Interviewer: The target is the enamine deaminase RidA (YjgF/YER057c/UK114 family) from Burkholderiales.

Target sequence: MSSEPQKAAAAPVTHHNPSFLWDMSAGGFAQISVAEPGRLAFLSGQVAGAPNGEHMPPDLTSQAHIVAANLKMALTELGASANDVVMVRLYVVNATTGRFQQALTALRDTFSGGKPSITTIGVQALYTPDYQLEVEMVVRVP

Starting nanobody, numbered sequentially like the target: DVQLQASGGGSVQAGGSLRLSCVASQNINRFLKLGWYRQVPGSQRERVALIVEGHLIYAGSVEGRFTISRDNAKNSIYLQMNNLKPEDSAVYYCRAQFVRIYWGQGTQVTVSS

Backbone model:
Amino acid sequence: MSSEPQKAAAAPVTHHNPSFLWDMSAGGFAQISVAEPGRLAFLSGQVAGAPNGEHMPPDLTSQAHIVAANLKMALTELGASANDVVMVRLYVVNATTGRFQQALTALRDTFSGGKPSITTIGVQALYTPDYQLEVEMVVRVP
Amino acid sequence: DVQLQASGGGSVQAGGSLRLSCVASQNINRFLKLGWYRQVPGSQRERVALIVEGHLIYAGSVEGRFTISRDNAKNSIYLQMNNLKPEDSAVYYCRAQFVRIYWGQGTQVTVSS
């Protein structure tokens, strides 16, 4: 009886930056992310609003830090970390390269250690005019 | 379970200063959000100052006059309040949050003209 090799534990999410696509690796993102079989969590877009109607700061950078904290709390609720993030969508109102950079800087630690795929989009408006950004994520639950 | 104990309130003349302190029963490094809120009777609590993973956020009415800070070794959060105005009179509450929200008991600040 031949012994079969032990099935190696698959990395929960793998990330790929193939050379025929624009290289995203320097920014900490991947063109393609592949999740191994398992549970996927789809997070509703996170905004800087509070459940109790607390006044939110008006500026993009402060809102982005609040969103980053909300995303980390959601990951903790799932028992997940940055390595489990598959896809990120960042929506910014009044978008410029500078405003995208401000938002991504505030979000950087949330994704540190992972390489999620990302789409960044400027939008005319979000659900409430005060929102400066919204971030949604797809997470493989470990 | 986390307990927060706020202190440092009192009465002061307009233009004066006070320093509020909040001591946590656990290591404050574990919280993503640390802050000070205030409430006048009949109103909702409003955010005064917040630390979100090192980023400081102030209410517009206090920016430039109030400074929030933390001392991790003492498990403490502070609010230095300078150039106090009568409209700063309120009960001040400290708050800590990771997933759950923890509030301190209030400390009264009264600023007279």

Designer: Every structure and binding effect discussed here is a computed prediction, and none is a measurement.

Interviewer: Does predicted binding rise after K33R in the binder?

Designer: No, it stays about flat. In CDR1, lysine touches target A69 and hydrogen-bonds to N70. Arginine, also long and positive, keeps the bond but loses the A69 contact, while binder E53 gains a hydrogen bond to target H65. The starting design remains the template.

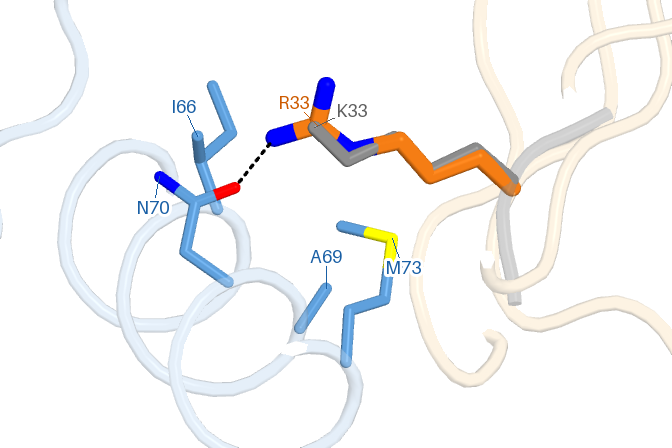
K33R near target I66, A69, N70 and M73, with the old side chain gray, the new one orange and target residues blue. These views use one predicted model apiece and draw its polar contacts as dashes; the description keeps to bonds found in a majority of the models.

Interviewer: Is the L32P mutant predicted to bind more strongly?

Designer: No, it appears to bind more weakly. This CDR1 leucine lies against target A69 and K72, whereas proline reaches only A69. Its ring also constrains the backbone, which may not suit the loop.

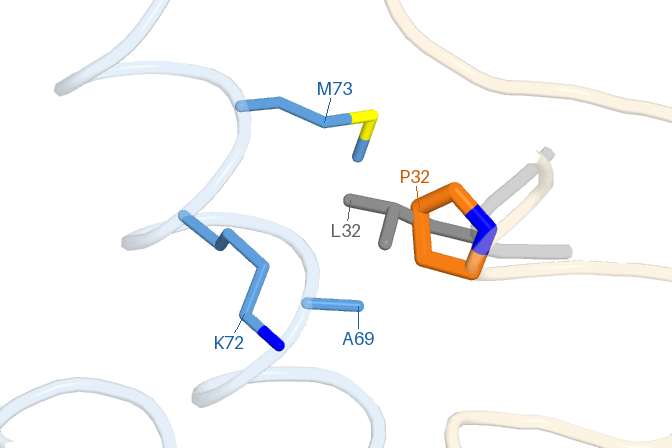
L32P beside target A69, K72 and M73.

Interviewer: Is K33F favourable or unfavourable for predicted binding?

Designer: Favourable. Phenylalanine gives up the hydrogen bond to target N70 but rests against I66, A69 and M73. Covering that nonpolar helical surface seems worth more than the bond, even though binder Q97 loses its hold on M73. This mutant becomes the template.

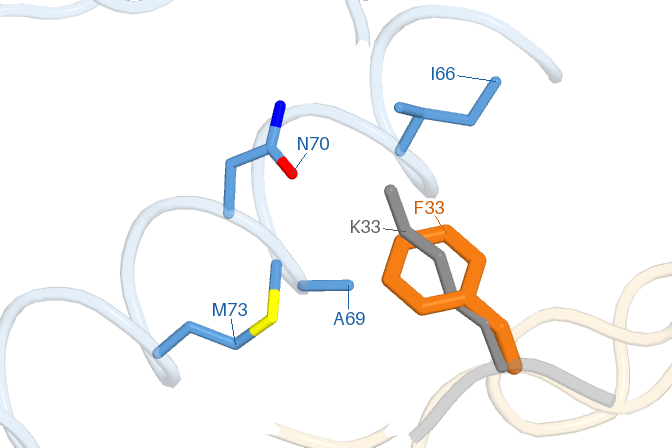
K33F with target I66, A69, N70 and M73.

Interviewer: Would E53R be expected to hurt the binder's grip?

Designer: Yes, severely. The CDR2 glutamate lies along target K72 and forms a salt bridge with it. Arginine would put like charges together, a plausible cause, though the mutant has no reliable pose from which to read contacts.

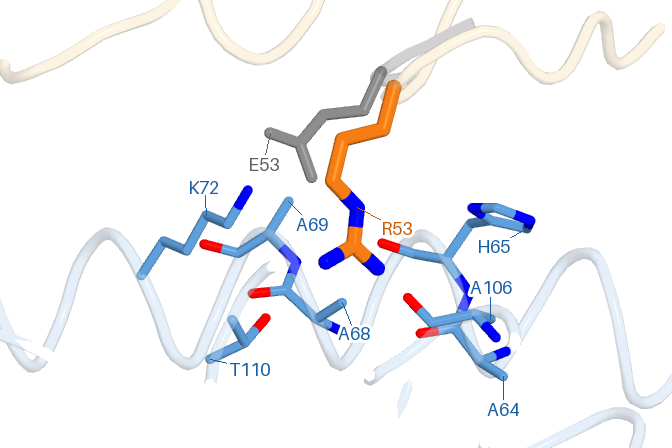
E53R laid onto the template's pose, near target H65, A68, A69 and K72.

Interviewer: Is the binder predicted to do better with R95I?

Designer: No, worse. In the template, this CDR3 arginine forms a salt bridge with E54 in a target loop. Isoleucine is shorter and uncharged and makes no lasting contact, so the lost charge pair probably explains the decline.

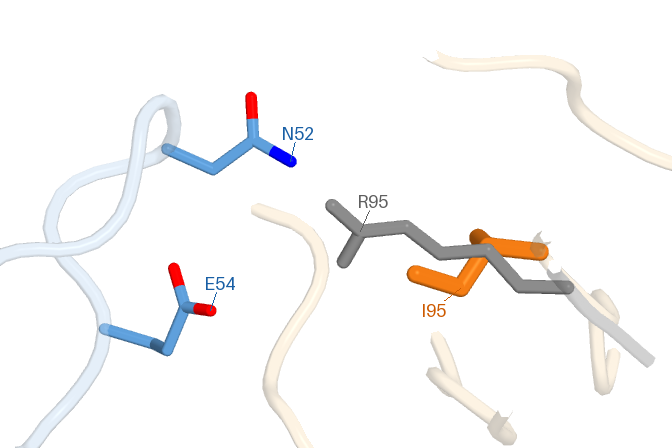
R95I near target N52 and E54.

Interviewer: What is the predicted consequence of V52Y?

Designer: Decline, and a steep one. The small CDR2 valine nestles against target H65 and I66. Tyrosine may be too bulky so close to the helix, but its pose is too uncertain to confirm a clash.

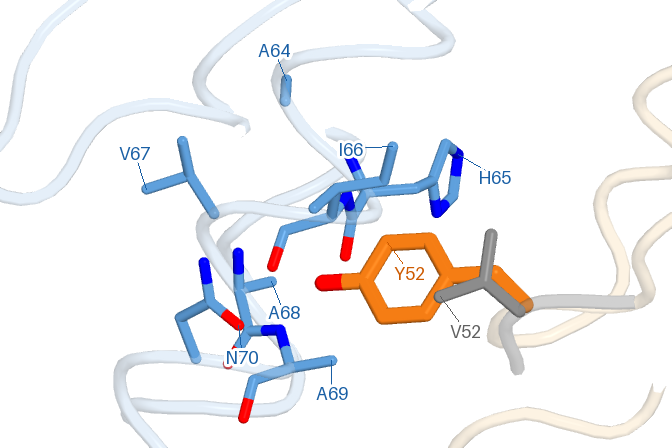
V52Y laid onto the template's pose, with target residues A64 through N70.

Interviewer: Does computed binding rise after H55L?

Designer: No, it falls sharply. The binder's CDR2 histidine hydrogen-bonds to target S62 and leans on S62 and H65. Leucine has neither a flat ring nor a polar group, and either loss could matter. No dependable placement emerges for this mutant.

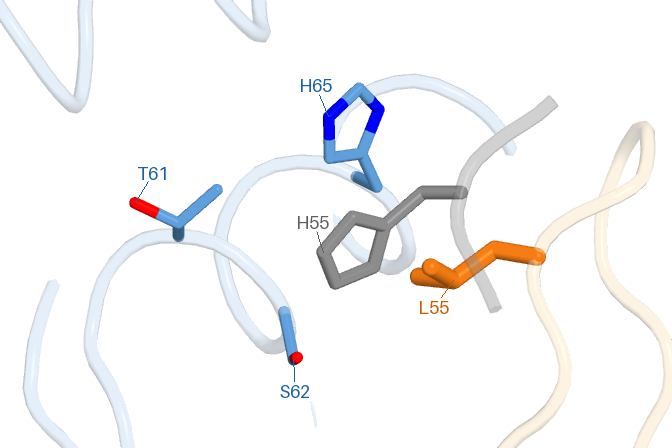
H55L beside target T61, S62 and H65.

Interviewer: Is the V99M mutant predicted to bind more strongly?

Designer: Yes, it appears to. Valine in CDR3 only grazes target M73 and T76, while the longer, flexible methionine settles against both and extends to E77. That reach apparently outweighs binder L32 losing touch with target K72. The template now carries K33F/V99M.

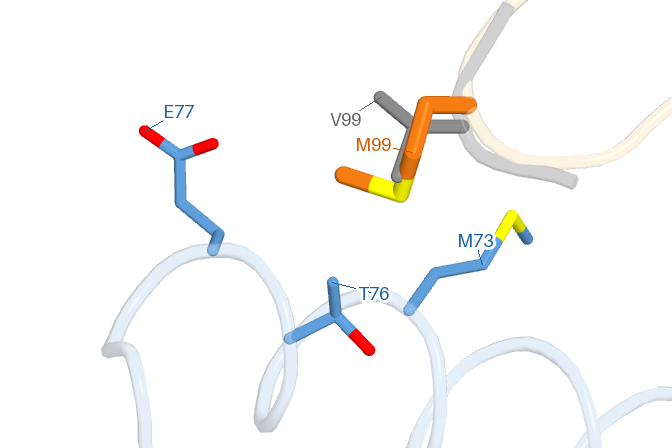
V99M with target M73, T76 and E77.

Interviewer: Do the predictions rate F33N as favourable or unfavourable?

Designer: Unfavourable. Small, polar asparagine merely brushes target A69 and M73 and leaves I66, and the salt bridge from binder R95 to target E54 disappears. Binder L32, E53 and Q97 pick up contacts, but these seem not to make up for the losses.

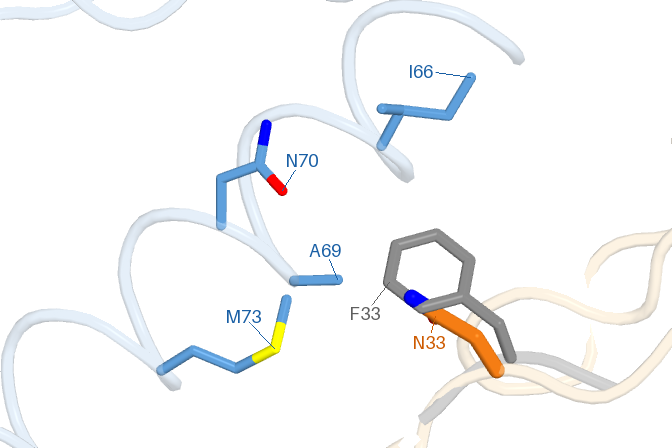
F33N near target I66, A69, N70 and M73.

Interviewer: Would H55Q weaken the modelled grip?

Designer: Yes, greatly, and the mutant cannot be placed with confidence. Glutamine can form hydrogen bonds, yet it fails to stand in for histidine at target S62 and H65. Taken with leucine, this suggests that the ring's shape matters.

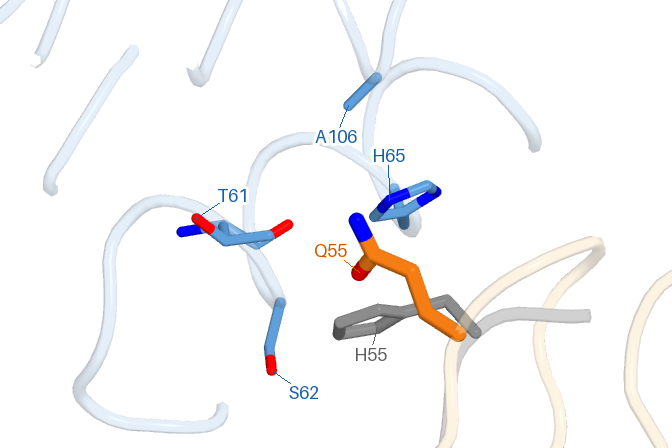
H55Q laid onto the template's pose, near target T61, S62, H65 and A106.

Interviewer: Is binding predicted to be better with L32W?

Designer: No, far worse. Tryptophan trades leucine's contact with target A69 for K72 and M73. Meanwhile, binder E53 stops lying along K72, and binder F98 in CDR3 comes away from target M73 and T76. The large ring seems to crowd out its neighbours.

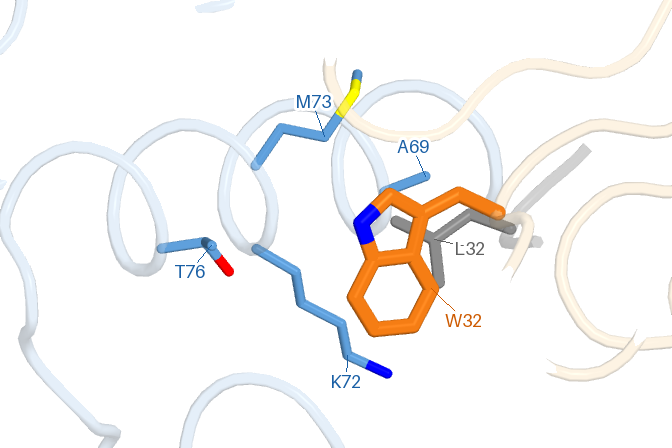
L32W with target A69, K72, M73 and T76.

Interviewer: What word sums up the predicted effect of Q97R?

Designer: Improvement. This CDR3 glutamine hardly reaches target M73, whereas arginine lies against both M73 on the helix and P51 in the loop. No new salt bridge appears, so the gain may owe more to length than to charge. The template becomes K33F/Q97R/V99M.

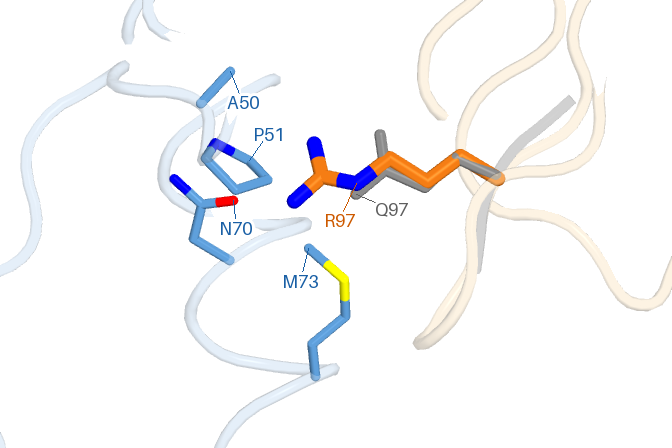
Q97R near target A50, P51, N70 and M73.

Interviewer: Does predicted binding rise after I57G?

Designer: No, it drops a long way. The CDR2 isoleucine fits against target P57, S62 and I66, and glycine keeps none of these contacts, probably leaving a gap. Binder L50 now meets I66, but binder E53 ends up near target D109, where the negative charges may repel.

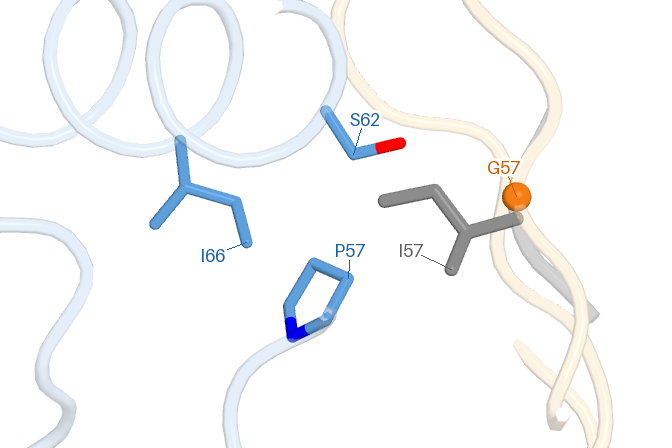
I57G beside target P57, S62 and I66.

Interviewer: Is the I57V mutant expected to bind more strongly?

Designer: No, it appears comparable. Valine keeps target P57 while losing S62 and I66. Binder E53 shifts, no longer resting on target K72 but touching A68 and hydrogen-bonding to H65. A smaller branched side chain seems sufficient, though the template keeps isoleucine.

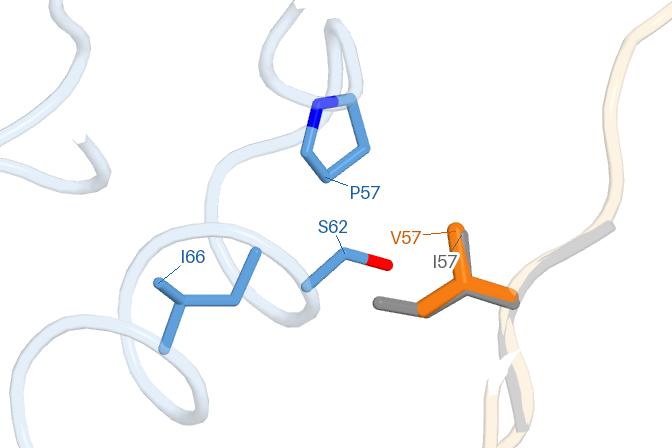
I57V with target P57, S62 and I66.

Interviewer: Is M99V favourable or unfavourable in the predictions?

Designer: Unfavourable. Returning to valine gives up target T76 and E77 and leaves only a faint touch on M73. Methionine's reach therefore seems to matter with binder R97 present too.

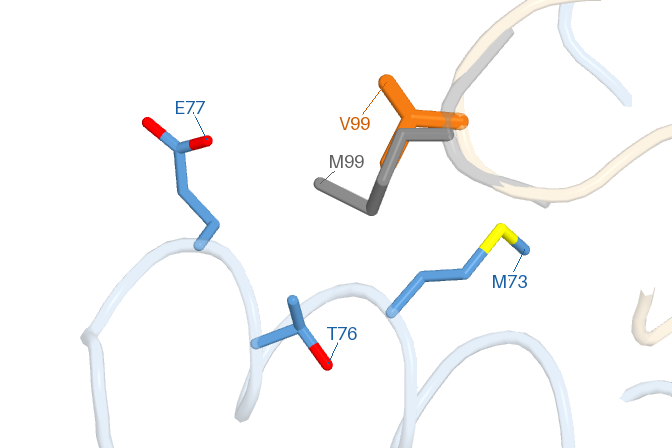
M99V near target M73, T76 and E77.

Interviewer: Would F33Y be expected to hurt the grip?

Designer: Yes, it would weaken it. Tyrosine keeps target A69 but loses I66 and M73. Binder L32 regains target K72 and binder E53 bonds to target H65, without rescuing the mutant. The added hydroxyl may be too large or too polar for the spot that phenylalanine occupies.

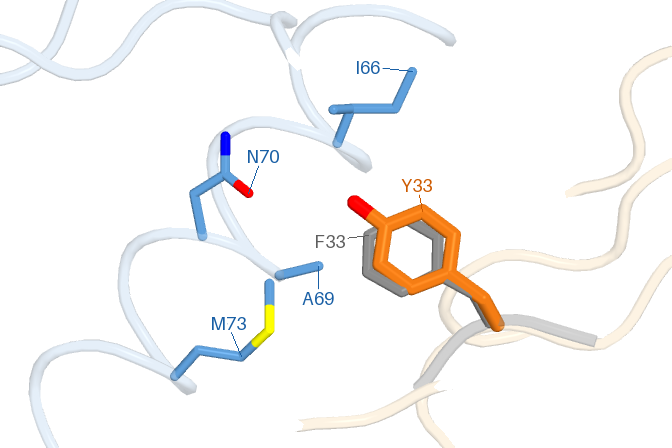
F33Y beside target I66, A69, N70 and M73.

Interviewer: Is the binder predicted to bind better with H55Y?

Designer: No, about the same. Tyrosine preserves the hydrogen bond to target S62 and the contacts with S62 and H65, and adds T61. Since leucine and glutamine fare so poorly, a flat ring able to hydrogen-bond looks like the useful feature. The template keeps histidine.

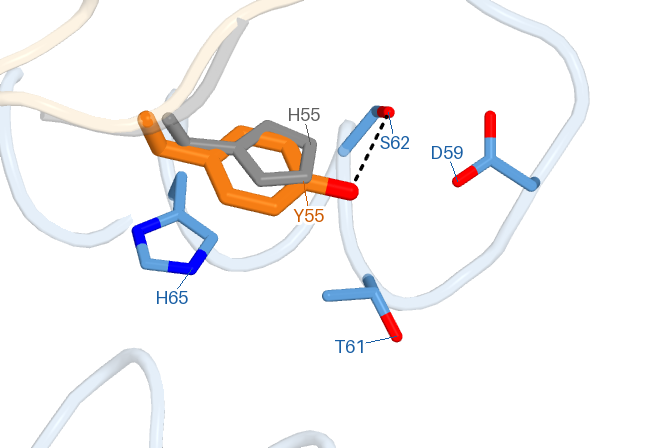
H55Y with target D59, T61, S62 and H65.

Interviewer: Which design comes out best overall?

Designer: K33F/Q97R/V99M, which is predicted to bind far better than the starting nanobody and has a confidently modelled interface.

Final sequence: DVQLQASGGGSVQAGGSLRLSCVASQNINRFLFLGWYRQVPGSQRERVALIVEGHLIYAGSVEGRFTISRDNAKNSIYLQMNNLKPEDSAVYYCRARFMRIYWGQGTQVTVSS

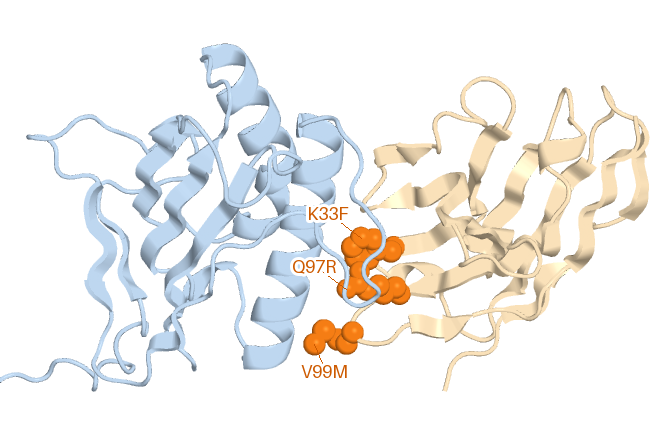
The final complex, with the target pale blue, the binder pale orange and side chains that differ from the start as orange spheres.

Interviewer: What does this target want from a binder?

Designer: The predictions favour close nonpolar coverage of its helix. Binder F33 covers target I66, A69 and M73, while the long side chains of binder R97 and M99 reach from M73 to P51 and to T76 and E77, respectively. Binder F98, never varied, also covers M73 and T76. Moderate aliphatic side chains suit the other snug positions in the binder: leucine at 32, valine at 52, and isoleucine or valine at 57.

They also favour matched polar partners. Binder E53 pairs with target K72, binder R95 pairs with target E54, and histidine or tyrosine at binder position 55 bonds to target S62. The untested framework residues Y37 and R47 engage target E54 as well, and R47 bonds to the backbone of target H55.

In the binder, the predictions argue against large rings at 32 or 52, proline at 32, polar replacements for F33, a positive charge at 53, leucine or glutamine at 55, glycine at 57, isoleucine at 95 and a short side chain at 99.